Tuning a Nanobody Against an Acyl Carrier Protein

The target is a putative acyl carrier protein from Termititenax, and the binder is a nanobody. Here are the two chains, each numbered sequentially from its first residue.

Target: MSIKETIQKTIKEHFAAFYKKPLAPGDNLFAQGVLDSMGIVGLITYLEEKLQAVIEPEDITEENFATIETIAALVQKKIK
Starting binder: QVQLQESGGGLVQAGGSLRLSCVASGRISEDDTMVWFRQAPGKERKFVAAIEEGETHFAESVKGRFTISRDNAKNTVHLQMNSLKPEDTAVYYCHSMFIGTLQNYWGKGTQVTVSS

Predicted complex (target, then binder):
Amino acid sequence: MSIKETIQKTIKEHFAAFYKKPLAPGDNLFAQGVLDSMGIVGLITYLEEKLQAVIEPEDITEENFATIETIAALVQKKIK
Amino acid sequence: QVQLQESGGGLVQAGGSLRLSCVASGRISEDDTMVWFRQAPGKERKFVAAIEEGETHFAESVKGRFTISRDNAKNTVHLQMNSLKPEDTAVYYCHSMFIGTLQNYWGKGTQVTVSS
Repeated sequence: MSIKETIQKTIKEHFAAFYKKPLAPGDNLFAQGVLDSMGIVGLITYLEEKLQAVIEPEDITEENFATIETIAALVQKKIK
Repeated sequence: QVQLQESGGGLVQAGGSLRLSCVASGRISEDDTMVWFRQAPGKERKFVAAIEEGETHFAESVKGRFTISRDNAKNTVHLQMNSLKPEDTAVYYCHSMFIGTLQNYWGKGTQVTVSS
């Protein structure tokens, strides 16, 4: 399993705790109602704890948090 | 557009307490998520705490020591910092989030220095 796939799996596990419908890595999390402002905060704490990825305020954009794929790409940049 | 002004920082001994305030110029809704970040010297800005209505979240490093509250009548958010440690030394920034118009507002922040 690639580093990117491992990160995506970890992110998917976060959402699985409170969203019980299937999620594909390219699904829009805002449009599906999976992620909102407070959800981003919860995700930030999860990413820091589980992956040691520190999310800065400048990283918090609709584009970066739109999908599991884009969140994983952001995380991969942060853990290098 | 919302403008945010942080205050309440200072020098405090380890084990001490400080209360930070963030005053918004312009009306903020109970539905807006208000967030504190901090930046230690030479480090990235890291999440500290957030509040939306009565729901709160905290970074693991501050759980049990910090609390956050909101006074909508005064457009103010407070961060109560107890049992302060030298590791808490940072510039603390207030930030307002609303999904769909994610905007990054912060001023110059307020310095918190915790001496050992």

Acyl carrier proteins ferry growing acyl chains between enzymes. The site here is built from helices and the loops beside them. Its greasy patch includes the target's F30, M38, I40, V41, I44, P57 and I60. S37 and T45 add polar groups, and D36, E48, E56 and E62 add negative charge.

The starting binder meets this surface with its framework, CDR2 and CDR3. Its F37 and R45 lie against the target's P57, its F47 covers V41 and T45, and its K46 forms a salt bridge with E48. In CDR2, A50, E52 and E55 all touch M38. In CDR3, M97 and I99 sit around S37, while L102 reaches I60.

Structures and binding outcomes alike are computed, not measured, and any of them may be mistaken. Each trial mutates the incumbent, and only a variant predicted to bind better replaces it.

1. By the model's reckoning, the E55R, I99L variant is a stronger binder than the incumbent, so it takes over. Position 55, in CDR2, rests on the target's M38 before and after, but its charge flips from negative to positive. That plausibly suits a surface rich in acids. In CDR3, I99 touches F30, S37 and I40 and makes a backbone hydrogen bond to S37; L99 only grazes S37 and E62. Meanwhile the binder's H95 and L102 gain contact with P57, and R45 loses its salt bridge with E58. The two mutations arrive together, so neither can claim the gain.

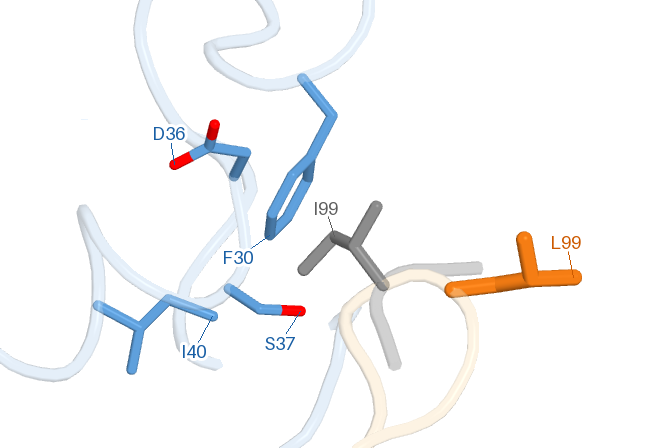
Close-up of I99L with the target's F30, D36, S37 and I40; the old side chain is gray, the new one orange and the target's residues blue. Throughout, dashed lines are the polar contacts of just the one model drawn; only those that persist from model to model count as bonds in the text.

2. If you make L102F in this binder, predicted binding goes down. The incumbent's L102, in CDR3, sits against the target's P57 and I60. F102 turns up instead beside F30, T61 and E62, and the binder's H95 lets go of P57. L99 does pick up F30 and D36, but that doesn't rescue the ranking. The bulkier, rigid aromatic ring probably fits this spot less well than leucine. The incumbent stays.

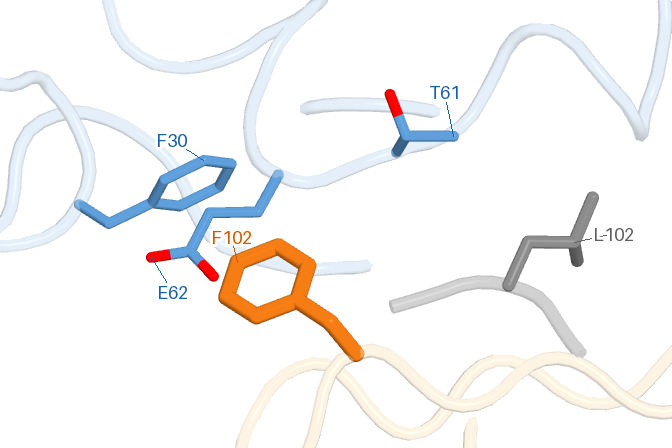
Close-up of L102F with the target's F30, T61 and E62, the old binder laid onto the new pose.

3. According to the prediction, L99S with G100S makes the binder worse at holding the target. Both positions are in CDR3. L99 has only light contact with the target's S37 and E62, and S99 keeps just a touch of S37. G100 gives up its backbone hydrogen bond to S37. Nearby, H95 loses P57, and L102 loses both P57 and I60. Swapping greasy leucine for small, polar serine may contribute, but the pair can't be separated. The incumbent holds its place.

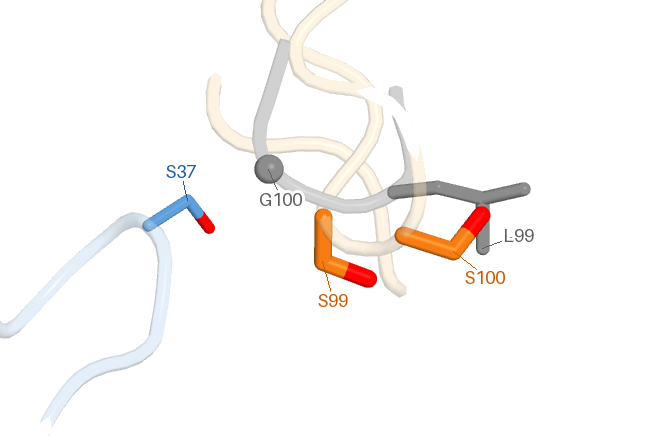
Close-up of L99S and G100S with the target's S37, the old binder laid onto the new pose.

4. With E52V and L102Q, the binder likely ranks far below the incumbent. In CDR2, V52 still rests on the target's M38, as E52 does. In CDR3 the change is starker: L102 covers P57 and I60, whereas Q102 has no steady partner on the target. A polar side chain is a poor replacement for leucine on a greasy surface, which may explain part of the drop. New contacts elsewhere, including a salt bridge from the binder's R45 to E58, don't make up for it. The loss belongs to the pair, and the incumbent is unchanged.

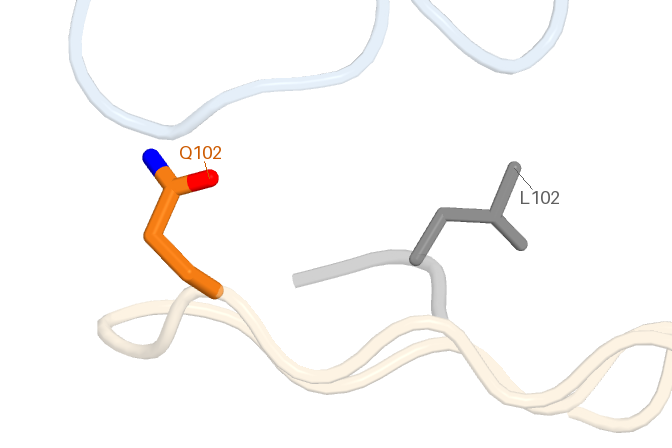
Close-up of L102Q, the old binder laid onto the new pose, with no target residue close enough to be drawn.

5. Following T33Q, the target is predicted to be bound worse than by the incumbent. T33, in CDR1, touches the target's M38. Q33 moves to S37, and its side chain hydrogen-bonds to that residue's backbone. The binder's E52 gains a hydrogen bond to S37 too. Yet M97 loses S37, and both H95 and L102 lose P57. Perhaps the longer side chain disturbs its neighbors, so that new hydrogen bonds come at the cost of greasy contact. We keep the incumbent.

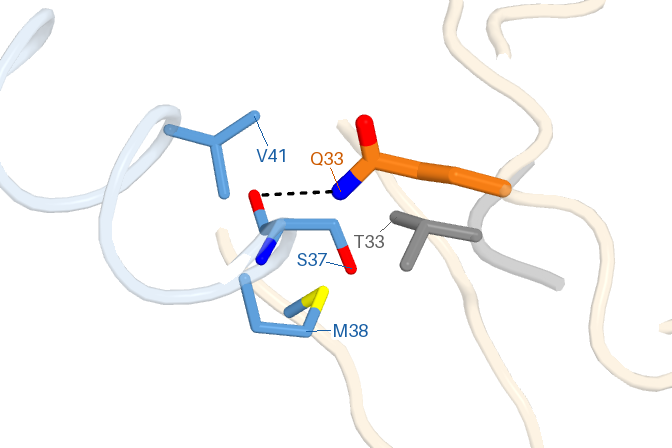
Close-up of T33Q with the target's S37, M38 and V41.

6. By the model's reckoning, the E52R variant is a weaker binder than the incumbent. This one is instructive, because on paper it looks appealing. E52, in CDR2, sits on the target's M38; R52 keeps that contact and adds a salt bridge with D36. The binder's T33 also gains a hydrogen bond to S37. The one listed loss is H95's contact with P57. These contacts don't really explain the result, but they do show that an added salt bridge guarantees nothing. The incumbent remains.

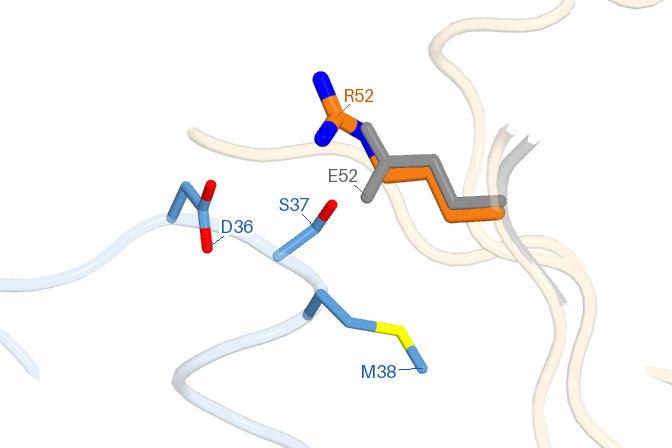
Close-up of E52R with the target's D36, S37 and M38.

7. If you make M97T in this binder, predicted binding goes down sharply. M97, in CDR3, lies against the target's S37 and I60. T97 is left with a glancing touch on S37. The binder's L102 shifts as well, giving up P57 for E62, while R45 regains a salt bridge with E58. Threonine is smaller and more polar than methionine, so it probably can't fill the same greasy space. The incumbent carries on.

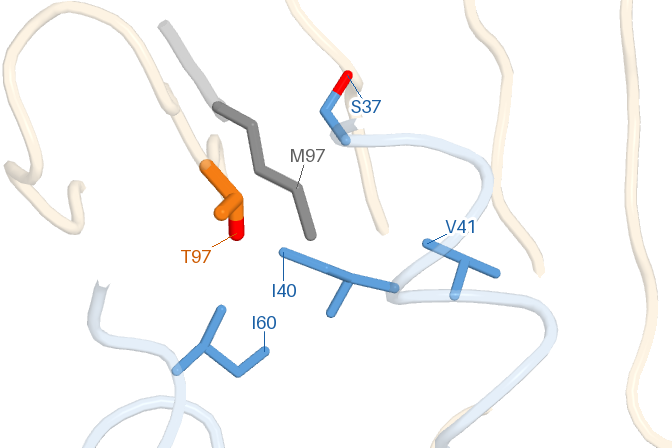
Close-up of M97T with the target's S37, I40, V41 and I60.

8. According to the prediction, T33W makes the binder far worse at holding the target. In the incumbent, T33 of CDR1 rests on the target's M38. For W33 the model can't settle on a pose we could trust, so there are no new contacts to read. Tryptophan is much larger than threonine, and crowding is a reasonable guess, but only a guess. The incumbent stays where it is.

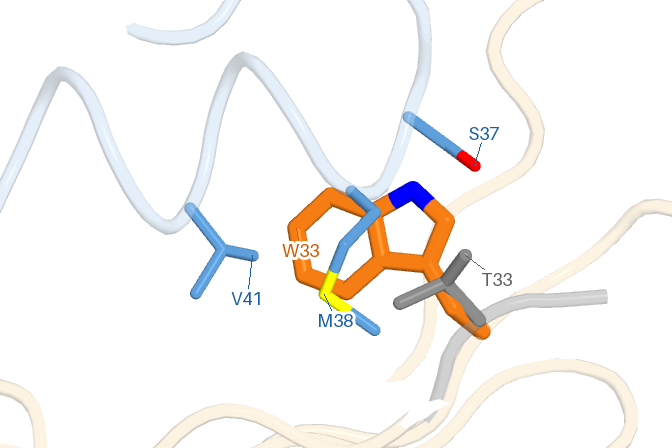
Close-up of T33W with the target's S37, M38 and V41.

9. With A50D and E52I, the binder likely ranks far below the incumbent. Both positions are in CDR2, where A50 sits on the target's V41 and E52 on M38. Again the modelled pose is too uncertain to say where the new side chains go. A charged aspartate in place of alanine beside greasy V41 is an obvious suspect. Still, the mutations come as a pair, and this trial can't convict either one. The incumbent is retained.

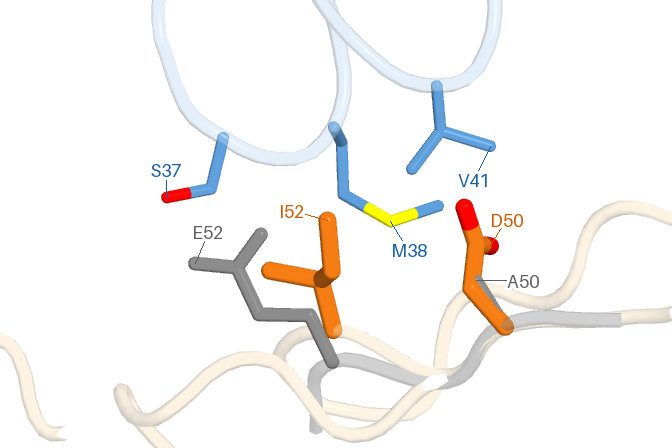
Close-up of A50D and E52I with the target's S37, M38 and V41, the variant laid onto the earlier design's pose.

10. Following E52L and L99V, the target is predicted to be bound worse than by the incumbent. In CDR2, L52 rests on the target's M38 just as E52 does. In CDR3, V99 has more contact than L99: it meets F30, D36 and S37, where leucine only brushes S37 and E62. The binder's T33 gains a hydrogen bond to S37, and H95 loses P57. More contact at position 99, then, doesn't bring a better ranking, and the contacts don't tell us why. We go on with the incumbent.

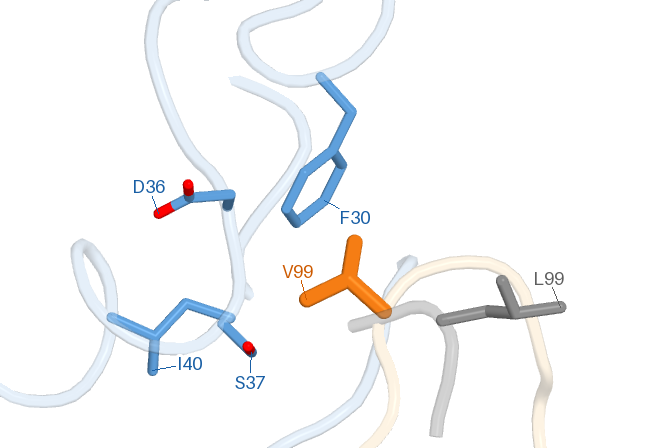
Close-up of L99V with the target's F30, D36, S37 and I40.

11. By the model's reckoning, the E52Q, H57E variant is about as good a binder as the incumbent. Both mutations are in CDR2. Q52 keeps E52's contact with the target's M38. H57 lies on V41 and hydrogen-bonds to T45; E57 stays on V41, adds G42 and drops that hydrogen bond. The even result fits a surface contact that largely survives, though two effects could also be canceling. A tie doesn't unseat the incumbent.

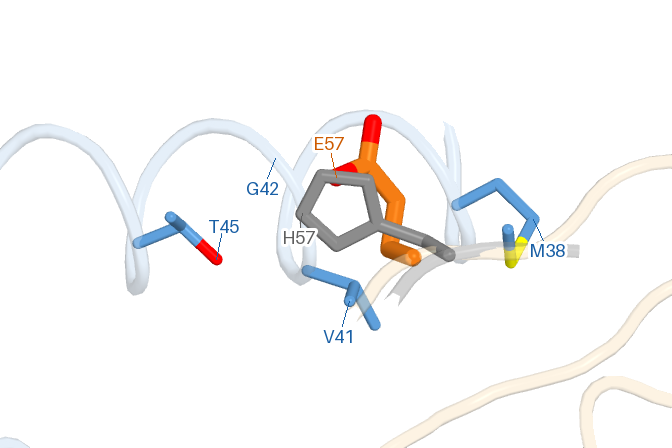
Close-up of H57E with the target's M38, V41, G42 and T45.

12. If you make R55M and H57S in this binder, predicted binding goes down by a wide margin. In CDR2, M55 still sits on the target's M38, but the positive charge is gone. H57 gives up its place on V41 and its hydrogen bond to T45, and S57 merely skims M38 and V41. The binder's H95 also loses P57. Serine is smaller than histidine and probably covers less of the surface. How much each mutation costs is unknown. The incumbent survives.

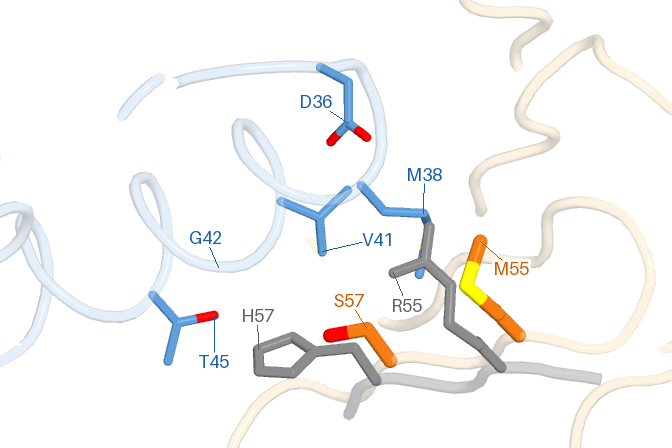
Close-up of R55M and H57S with the target's D36, M38, V41, G42 and T45.

13. According to the prediction, T101L makes the binder better at holding the target, and this variant becomes the incumbent. T101, in CDR3, has only slight contact with the target's E62. L101 settles against both T61 and E62, and the binder's T33 gains contact with S37. Leucine's larger, greasier side chain plausibly covers more of this edge. Here a single mutation is made, so the gain is its own.

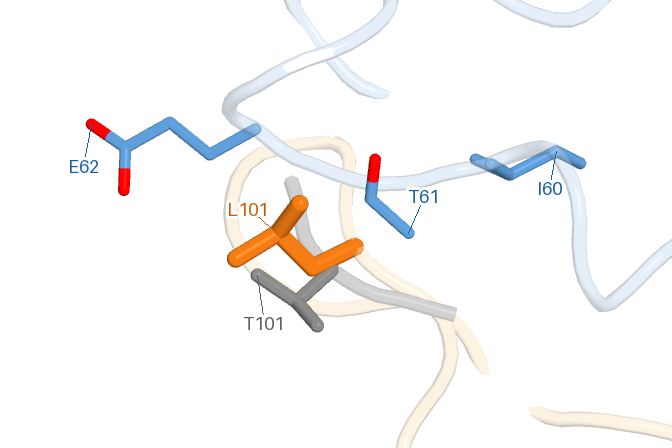
Close-up of T101L with the target's I60, T61 and E62.

14. With F98N, the binder likely ranks far below the incumbent. F98, in CDR3, has only a light touch on the target's S37, and N98 has no steady contact at all. The wider losses are more telling: T33 leaves S37, H57 leaves T45, and G100 loses its backbone hydrogen bond to S37. M97 and L99 gain I60 and F30, without rescue. Perhaps the greasy aromatic ring helps to steady the loop, a job polar asparagine does less well. The incumbent is kept.

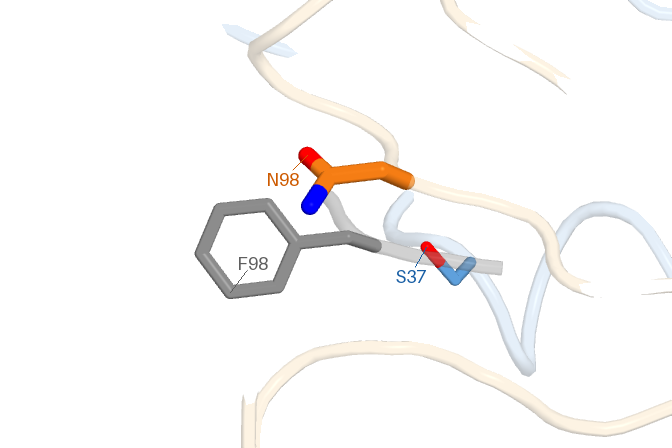
Close-up of F98N with the target's S37.

15. Following M97F, the target is predicted to be bound worse than by the incumbent. In the current incumbent, M97 of CDR3 touches the target's S37 and I40; F97 moves to I60. Around it, T33 loses S37, L101 loses T61, and G100 loses its backbone hydrogen bond to S37. Phenylalanine is greasy enough, so its rigid ring may be what fits poorly where flexible methionine does well. No change of incumbent.

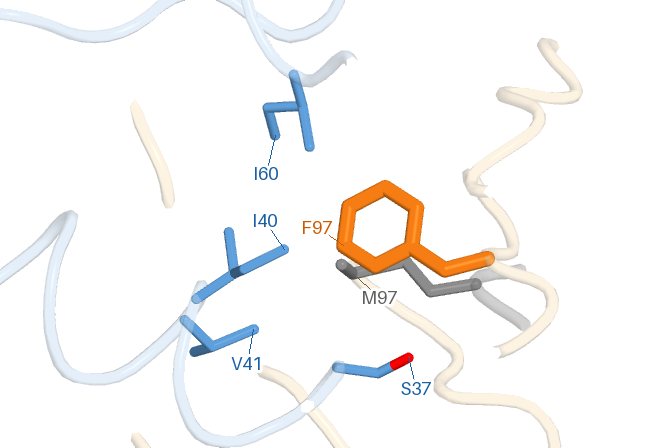
Close-up of M97F with the target's S37, I40, V41 and I60.

16. By the model's reckoning, the T56I, F98N variant is a far weaker binder than the incumbent. T56, in CDR2, brushes the target's M38, and I56 does the same. In CDR3, N98 still grazes S37, as F98 does. R55 gains a salt bridge with D36 and A50 gains M38, but T33 loses S37 and H57 loses G42 and T45. F98N also ranks far lower alone, so it may well drive this drop; T56I's share stays unknown. The incumbent stands.

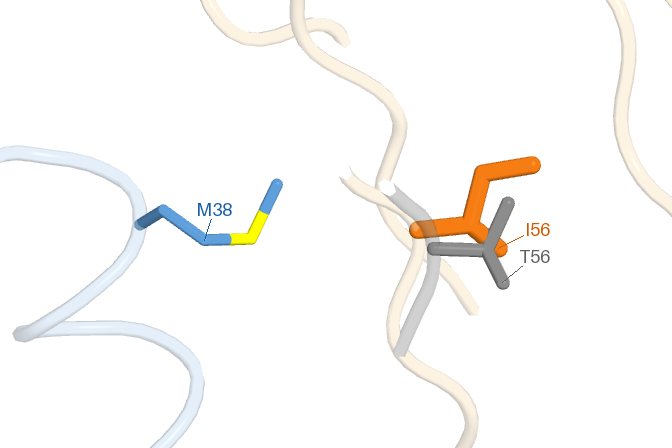
Close-up of T56I with the target's M38.

17. If you make T33V in this binder, predicted binding goes down. T33 and V33 in CDR1 both touch the target's S37 and M38, so the direct contacts look alike. R55 even gains a salt bridge with D36, while H57 loses T45. Valine has a similar size but lacks threonine's hydroxyl, so that polar group may matter, though the contacts don't prove it. The incumbent is untouched.

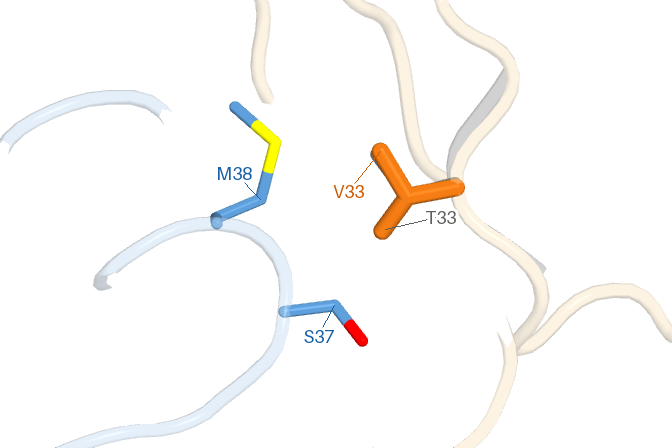
Close-up of T33V with the target's S37 and M38.

18. According to the prediction, E52Q makes the binder worse at holding the target. In CDR2, E52 and Q52 both rest on the target's M38. The only listed loss is in the framework, where E44 no longer touches V54. The mutation removes a negative charge at nearly constant size, but the contacts don't show why that should matter. In trial 11 the same mutation, paired with H57E on the earlier incumbent, comes out even. The incumbent stays put.

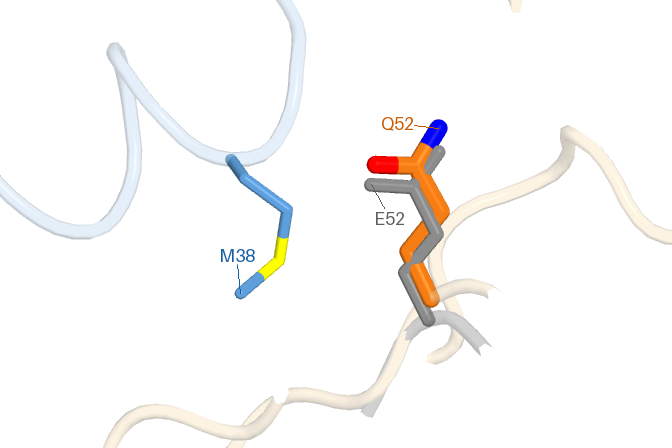
Close-up of E52Q with the target's M38.

19. With H57E and N104Q, the binder likely ranks below the incumbent. In CDR2, H57 covers the target's V41, G42 and T45 and hydrogen-bonds to T45. E57 keeps V41 and G42 but loses T45 altogether. In CDR3, neither N104 nor Q104 has a steady contact, and L101 loses T61. Losing T45 may hurt, but N104Q comes along too, so the cause isn't isolated. The incumbent is not replaced.

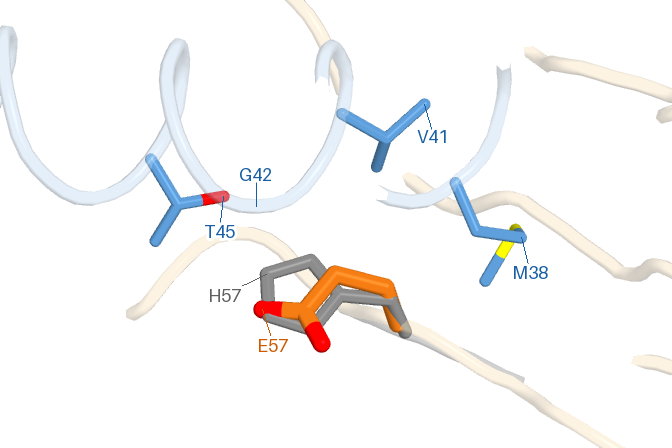
Close-up of H57E with the target's M38, V41, G42 and T45.

The overall best is therefore the variant from trial 13, which carries E55R, I99L and T101L. It is predicted to bind far better than the starting design, and its modelled interface earns moderate confidence.

Final binder: QVQLQESGGGLVQAGGSLRLSCVASGRISEDDTMVWFRQAPGKERKFVAAIEEGRTHFAESVKGRFTISRDNAKNTVHLQMNSLKPEDTAVYYCHSMFLGLLQNYWGKGTQVTVSS

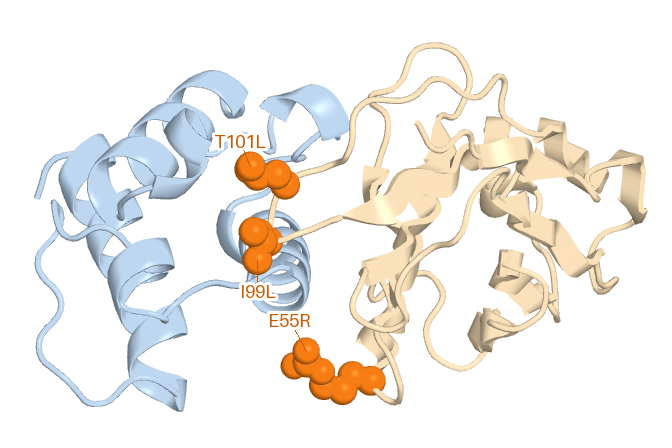
The whole final complex, with the target pale blue, the binder pale orange and the side chains that differ from the start as orange spheres.

So what does this target want from a binder? The predictions favor a greasy CDR3. Position 97 wants a flexible, greasy side chain: methionine outranks both threonine and phenylalanine. Position 101 favors leucine over threonine, against the target's T61 and E62. Position 102 favors leucine over phenylalanine, and glutamine does badly there, though only in a pair. F98 is worth keeping despite its light contact. At 99, leucine is part of the best design, but every mutation there comes with a partner, so hold that preference loosely.

Around the target's S37 and M38, keep T33: glutamine, tryptophan and valine all rank lower. Keep E52 as well, since no replacement beats it, even though the contacts don't say why. Arginine at 55 and histidine at 57 look favorable, the latter touching T45, but both rest on paired mutations. A50 sits on V41, where a small side chain fits the model; the one test of a charge there is also paired.

The framework contacts from F37, R45, K46 and F47 are never mutated here, so their value is untested. Avoid putting polar groups where CDR3 needs grease, and avoid bulk at position 33. And don't chase single salt bridges or hydrogen bonds: several variants gain one and are still predicted to bind worse.